# Binder edits against an Asp23/Gls24 family protein

The target is the Asp23/Gls24 family envelope stress response protein from Candidatus Hakubella thermalkaliphila.

Target sequence: MISIKNEYGEIRISEEAIADIASCTAMQCYGVVGLAGRTFPKGIPDFLKKSLKKGVLVSQREDDSYDLDLYVVIEYGTRLAEVARNLCEQVRYQVESMTGARVGHVEVHVQRLKMDK

Starting binder: PSISEMLFEFFRAQGYENQRLEFRAGPGGSLSLTASARRPEDKEPQEFPFEFPPDLNFDPKAREKLEAFLERLRN

Predicted starting complex, target first:
């Protein structure tokens, strides 16, 4: 559970909720055809497995902002740099506007390209 | 403004303090939000649950739905 305190109170956000917001946003971005869960890594705590299956890793920074790593499948023939830039911008915007959490880095990891019919 | 900012301002205007907003994943990709807040005269905090439907992130009507819900609580 991620916790953010301010002068009005406390915001608590489950990492799974952030992953849901990010993955839903990504699925609606042009050029993104899916999120690719990583291969099952050894020793991963159970609470991280749900986020990794959604293709999103949430990490807390020292300054209480949060980094997001997105593992995506992008449509073949798109401009990857533009797709990735738009994806990062949209995910940051949606997470911050829905929750008030501060997002540090959003990193896009293209797992593969796919022809989407 | 963020959903959290809208809620903080709403409850503060109603005299609530020490608010806690909790976001959890809901079924089918929905988002569950529980606000917990207490006025000085209250013995225990009150909880205000709200469920956002799936795909809320791109639906501007979701903010209108939340605003309408808050207006009903005000009255």
């Amino acid at each position: 559970m991620i916790s953010i305190k301010n002068e009005y109170g406390e915001i608590r956000i489950s990492e799974e909720a952030i992953a849901d917001i990010a993955s839903c946003t990504a699925m609606q971005c042009y050029g993104v055809v899916g999120l690719a869960g990583r291969t099952f890594p050894k020793g991963i705590p159970d609470f991280l497995k749900k986020s990794l299956k959604k293709g999103v890793l949430v990490s807390q920074r020292e300054d209480d902002s949060y980094d997001l790593d997105l593992y995506v499948v992008i449509e073949y023939g798109t401009r990857l740099a533009e797709v990735a830039r738009n994806l990062c911008e949209q995910v940051r915007y949606q997470v911050e506007s829905m929750t008030g959490a501060r997002v540090g880095h959003v990193e896009v990891h293209v797992q593969r390209l796919k022809m989407d019919k | 403004p963020s959903i959290s900012e809208m809620l903080f301002e709403f409850f503060r205007a109603q005299g609530y303090e020490n608010q806690r907003l909790e976001f959890r994943a809901g079924p089918g990709g929905s988002l569950s939000l529980t606000a917990s807040a207490r006025r000085p005269e209250d013995k225990e905090p009150q909880e205000f649950p709200f469920e956002f439907p799936p795909d809320l992130n791109f639906d501007p009507k979701a903010r209108e739905k939340l605003e309408a819900f808050l207006e009903r609580l005000r009255n």

All structures and outcomes here are computed predictions, untested by experiment.

## F to L at position 8 and Q to I at position 19

Binder F8, in the first helix, rests against target Y8, G9 and I11, while binder Q19, in the first strand, pairs with target E10 through the backbone.

The main finding is that these edits weaken the predicted interaction, so the starting design remains the running best. The backbone pairing survives, but binder L8 misses target G9. Leucine may cover this patch less well, though either edit could be responsible.

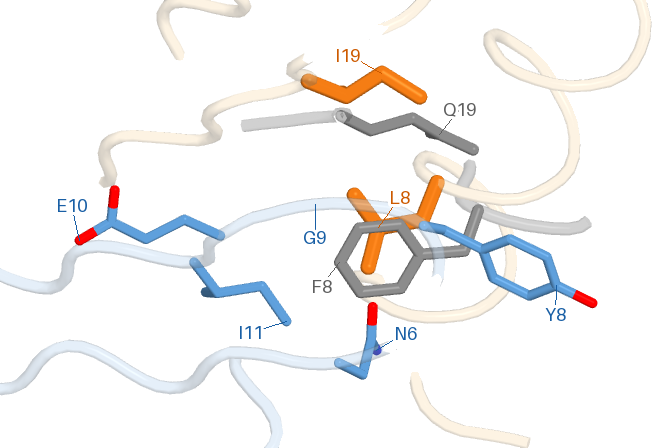
F to L at position 8 and Q to I at position 19, with old side chains gray, new ones orange and target Y8, G9, E10 and I11 blue. The close-ups each come from a single predicted structure, whose polar contacts are dashed; the description keeps to bonds found in a majority of the models.

## S to G at position 4 and F to Y at position 8

In the first helix, binder S4 touches target I11 and hydrogen-bonds to the target T99 backbone. Binder F8 covers target Y8, G9 and I11.

In the model, this pair renders the binder far less sticky and is dropped. The variant cannot be placed reliably, so contacts offer no explanation. Glycine lacks serine's hydroxyl and may also loosen the helix.

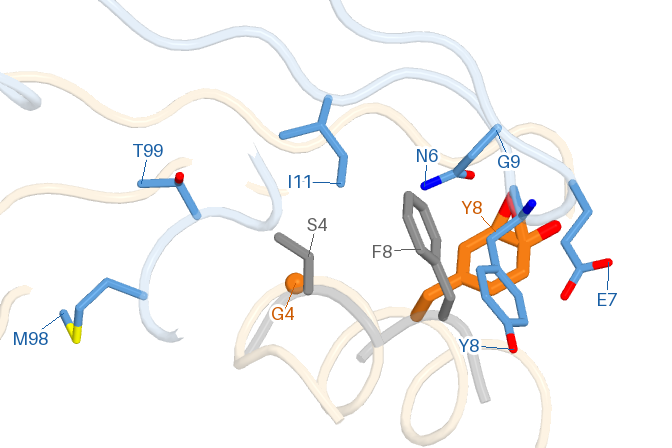
S to G at position 4 and F to Y at position 8, near target Y8, I11 and T99.

## I to V at position 3 and L to R at position 56

Binder I3, in the first helix, shares a backbone hydrogen bond with target S97. Both it and binder loop residue L56 touch target M98.

The predicted binding outlook is positive, and this variant becomes the running best. Binder V3 keeps isoleucine's contacts, R56 grazes target C24 and Q28, and binder F52 now meets target M98. The loop may settle more favorably, but neither edit is isolated.

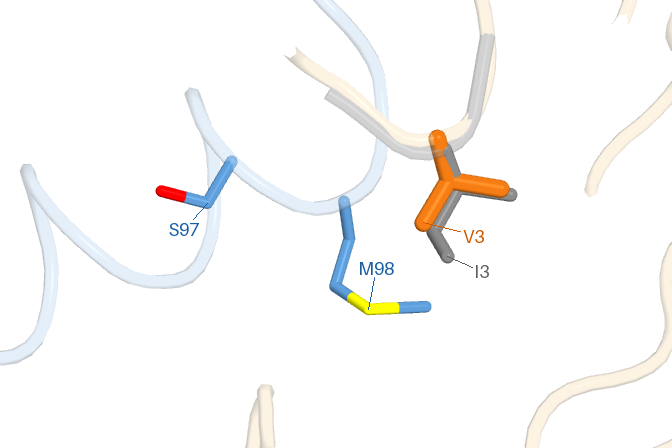
I to V at position 3, beside target S97 and M98.

## F to H at position 8 and F to A at position 23

Binder F8 lies against target Y8 and I11. Binder F23, in the first strand, nestles among target I11, I13, M98 and T99, and its backbone pairs with target R12 and S14.

With these edits, the binder is predicted to bind far less tightly, and neither is kept. No dependable bound arrangement emerges, plausibly because both edits remove hydrophobic surface.

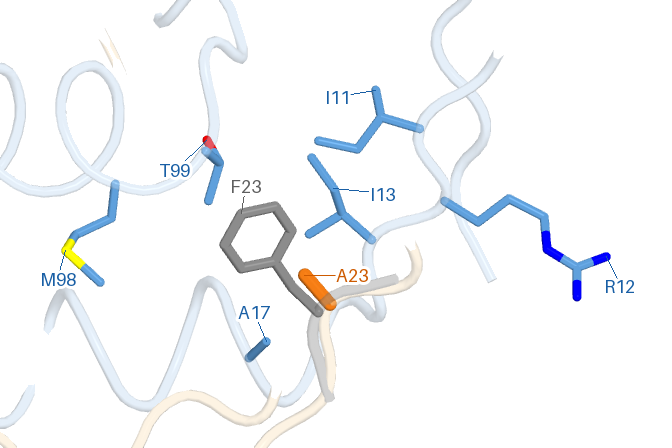
F to A at position 23, among target I11, I13, M98 and T99.

## E to R at position 9 and D to E at position 59

Neither binder E9, in the first helix, nor D59, in the second, touches the target consistently.

The key result is a stronger predicted interaction, and both edits are carried forward. Binder R9 leans on target Y8, binder E59 reaches target S97 and M98, and binder E22 gains a salt bridge to target R12. Longer side chains may help at either position.

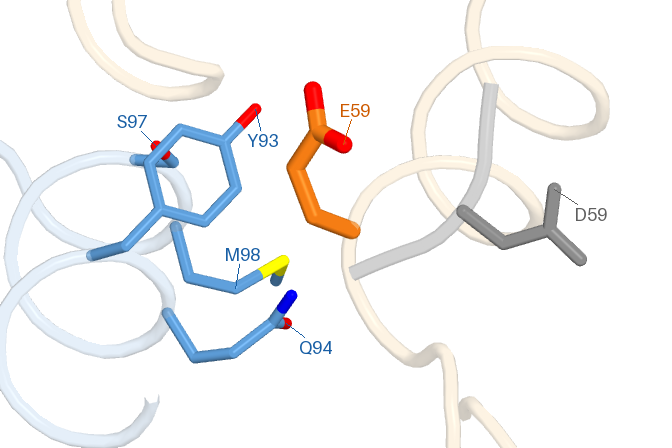
D to E at position 59, with the old binder overlaid on the new pose, near target Y93, Q94, S97 and M98.

## P to L at position 54

Binder P54, in a loop, only brushes target C24.

Leucine makes the modelled binder stickier and joins the running best. It sits against target D20 and C24, while binder E59 gains a hydrogen bond to target S97. The larger side chain probably covers this target helix better, despite lost binder contacts with target A17 and I21.

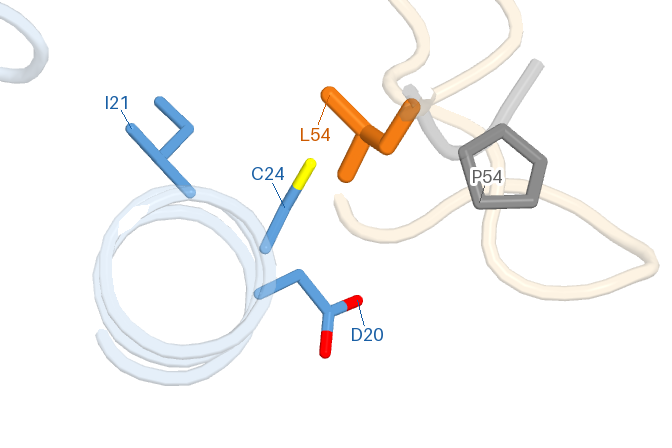
P to L at position 54, beside target D20, I21 and C24.

## F to W at position 23 and R to K at position 56

Binder F23 contacts target I11, I13, M98 and T99, and binder R56 touches target Q28.

The computed binding outlook is neutral, so the running best stands. Binder W23 keeps the backbone pairing but loses target I11, and binder K56 only skims target Q28. New backbone bonds from binder V3 and S4 to target M98 may compensate.

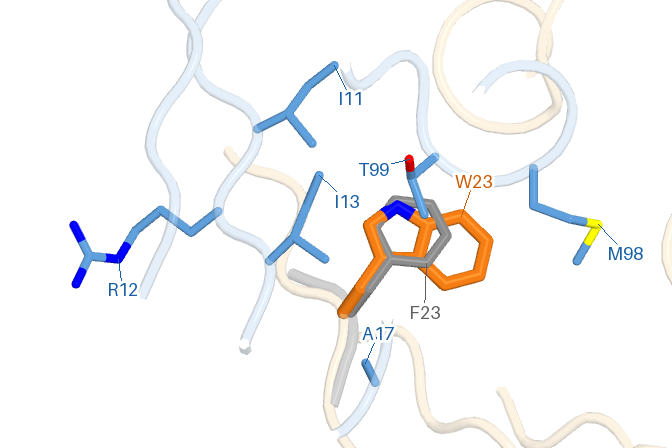
F to W at position 23, among target I11, I13, M98 and T99.

## F to Y at position 23 and R to Q at position 63

Binder F23 occupies the patch around target I13 and M98. Binder R63, in the second helix, hydrogen-bonds to the backbone and side chain of target S97.

With this pair, the binder is expected to bind less tightly, and both edits are discarded. Binder Y23 retains phenylalanine's contacts and adds a hydrogen bond to the target M98 backbone, whereas binder Q63 makes no lasting contact. Losing arginine is a plausible cause, though burying a hydroxyl could also cost.

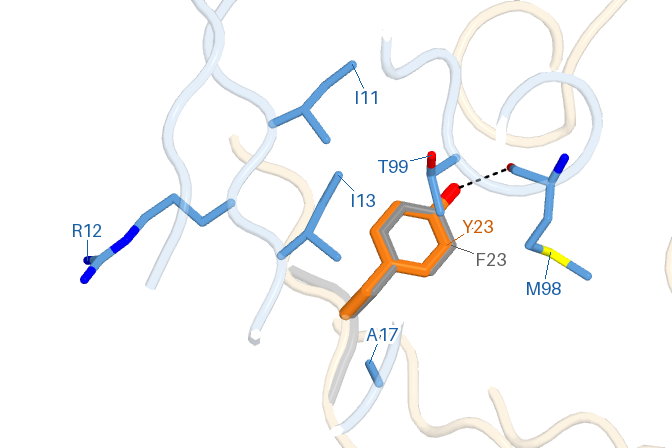
F to Y at position 23, among target I11, I13, M98 and T99.

## R to F at position 20

Binder R20, in the first strand, forms a salt bridge with target E10 but lies against the similarly charged target R12.

The upshot is an essentially unchanged predicted interaction, so arginine stays. Phenylalanine touches both target residues, and relief from repulsion may offset the lost bridge.

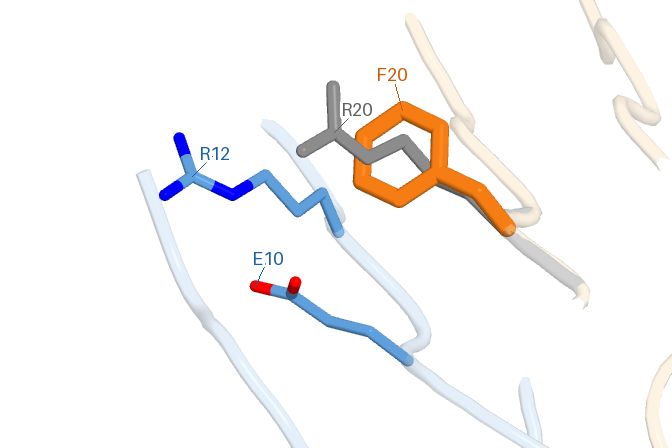
R to F at position 20, beside target E10 and R12.

## D to M at position 55

Binder loop residue D55 makes only glancing contact with target C24 and Q28.

Methionine leaves the modelled binder about as sticky and is not adopted. Its backbone hydrogen-bonds to target Q28, but binder R56 loses its contact there, suggesting an even trade.

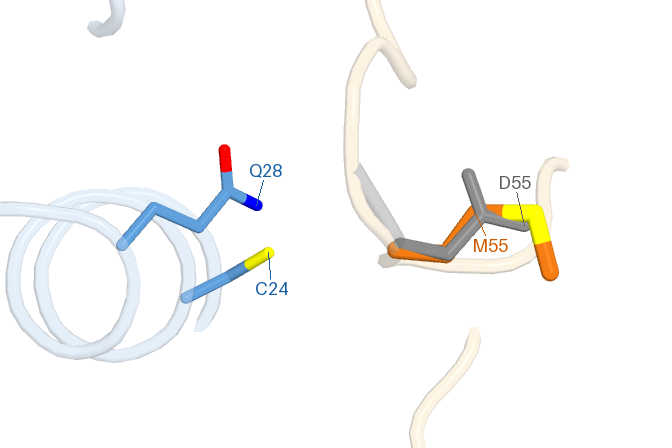
D to M at position 55, beside target C24 and Q28.

## E to V at position 22

Binder E22, in the first strand, lies along target R12 and forms a salt bridge with it.

The predicted binding outlook is neutral, and glutamate remains. Valine still touches target R12 without the bridge. The charge pair may contribute little, or valine's preference for strands may compensate.

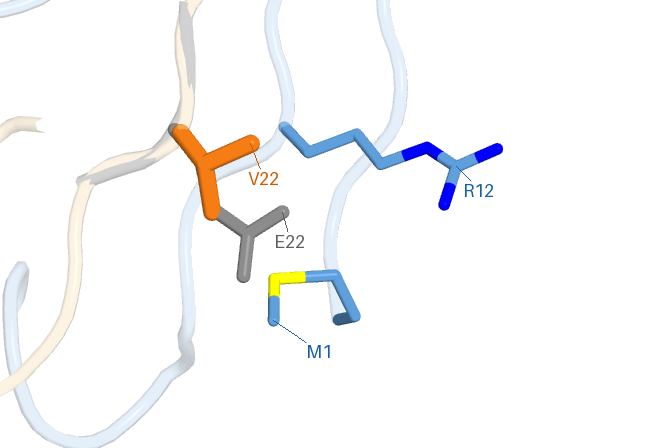
E to V at position 22, near target M1 and R12.

## V to I at position 3

Binder V3 touches target M98 and shares a backbone bond with target S97.

With isoleucine restored, the binder is predicted to bind about as tightly, so valine stays. Both contacts persist. This suggests that the earlier gain came from L to R at position 56, although the surrounding design has since changed.

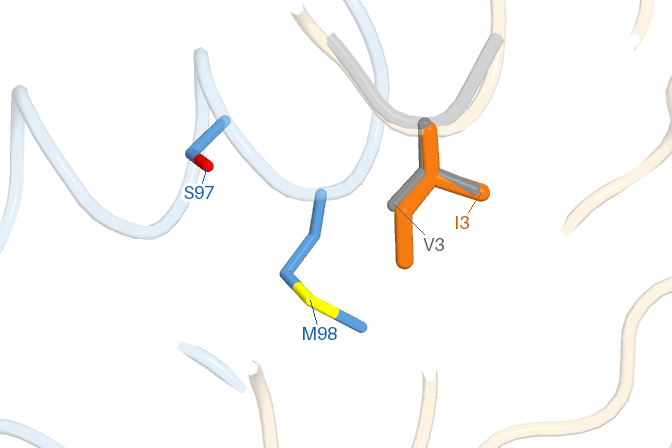
V to I at position 3, beside target S97 and M98.

## S to A at position 2 and R to E at position 63

Binder S2, near the chain's start, touches target S97, the residue to which binder R63 hydrogen-bonds.

The central result is a much weaker predicted interaction, and the running best stands. Binder A2 keeps its contact, but E63 disengages and binder E59 loses its hydrogen bond to target S97. Glutamate cannot replace arginine as a hydrogen-bond donor, making position 63 the likelier cause.

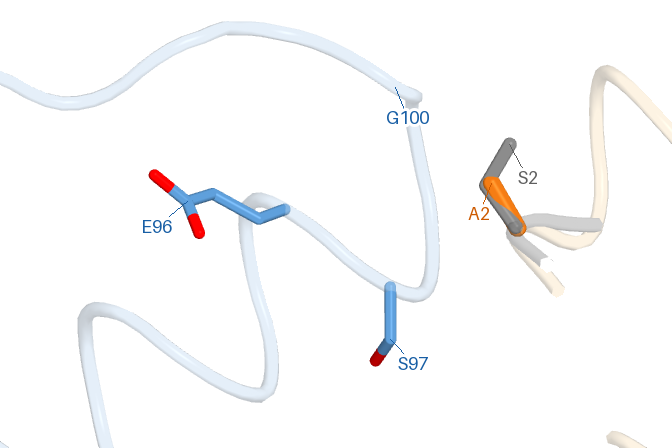
S to A at position 2, near target E96, S97 and G100.

## F to Y at position 8

In the running best, binder F8 rests against target Y8 and I11.

Tyrosine alone renders the modelled binder less sticky and is dropped. It adds contact with target G9 and a hydrogen bond to the target E10 backbone. However, binder R9 leaves target Y8, and salt bridges to target E7 and E10 disappear. Accommodating the hydroxyl may disturb these neighbors.

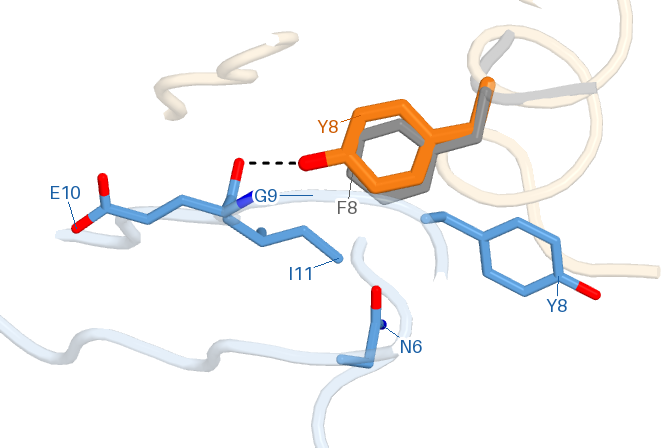
F to Y at position 8, beside target Y8, G9, E10 and I11.

## F to M at position 8

This variant also replaces the binder ring that meets target Y8 and I11.

The computed binding outlook is neutral, and phenylalanine is retained. Methionine keeps those contacts and reaches target N6 and G9, although some contacts elsewhere lapse. A long, flexible hydrophobic chain can apparently stand in for the ring.

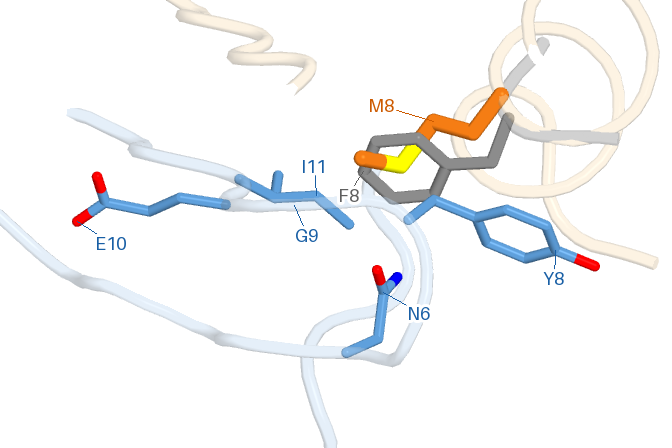
F to M at position 8, beside target N6, Y8, G9 and I11.

## F to L at position 23

Binder F23 spans target I11, I13, M98 and T99.

With leucine, the binder is predicted to bind less tightly, and the edit is discarded. Backbone pairing holds, but the side chain loses target I11 and M98, probably because it is too small to bridge the target's strand and helix as fully.

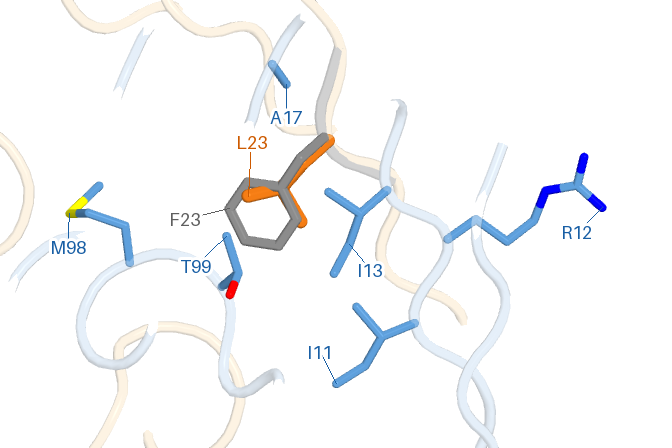
F to L at position 23, among target I11, I13, M98 and T99.

## The resulting design

The overall best carries I to V at position 3, E to R at position 9, P to L at position 54, L to R at position 56 and D to E at position 59. Its predicted binding is far better than the starting design's, and its interface is modelled with confidence.

Final binder: PSVSEMLFRFFRAQGYENQRLEFRAGPGGSLSLTASARRPEDKEPQEFPFEFPLDRNFEPKAREKLEAFLERLRN

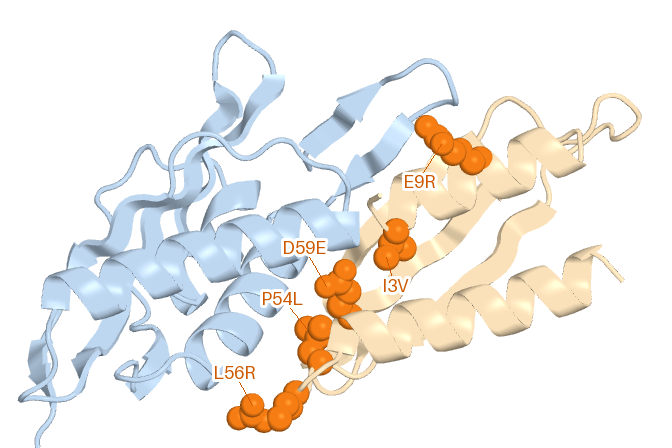
The final complex, with the target pale blue, the binder pale orange and side chains that differ from the start as orange spheres.

## What this target wants from a binder

The predictions favor a binder strand that pairs through positions 19, 21 and 23 with the target backbone from Y8 to S14, supported by hydrophobic side chains. Binder position 23 suits a large aromatic, F or apparently W, and position 8 suits F or M. Charges at binder positions 20 and 22 are individually replaceable.

Against the target's helices, the predictions favor L at binder position 54 and a long hydrogen-bond donor, R, at 63. Binder R9, R56 and E59 also accompany gains, though their evidence, like that for R63, comes from paired edits.

The predictions disfavor Y at binder position 8 and L at 23. Paired edits also caution against G at 4, L or H at 8, A at 23, and Q or especially E at 63.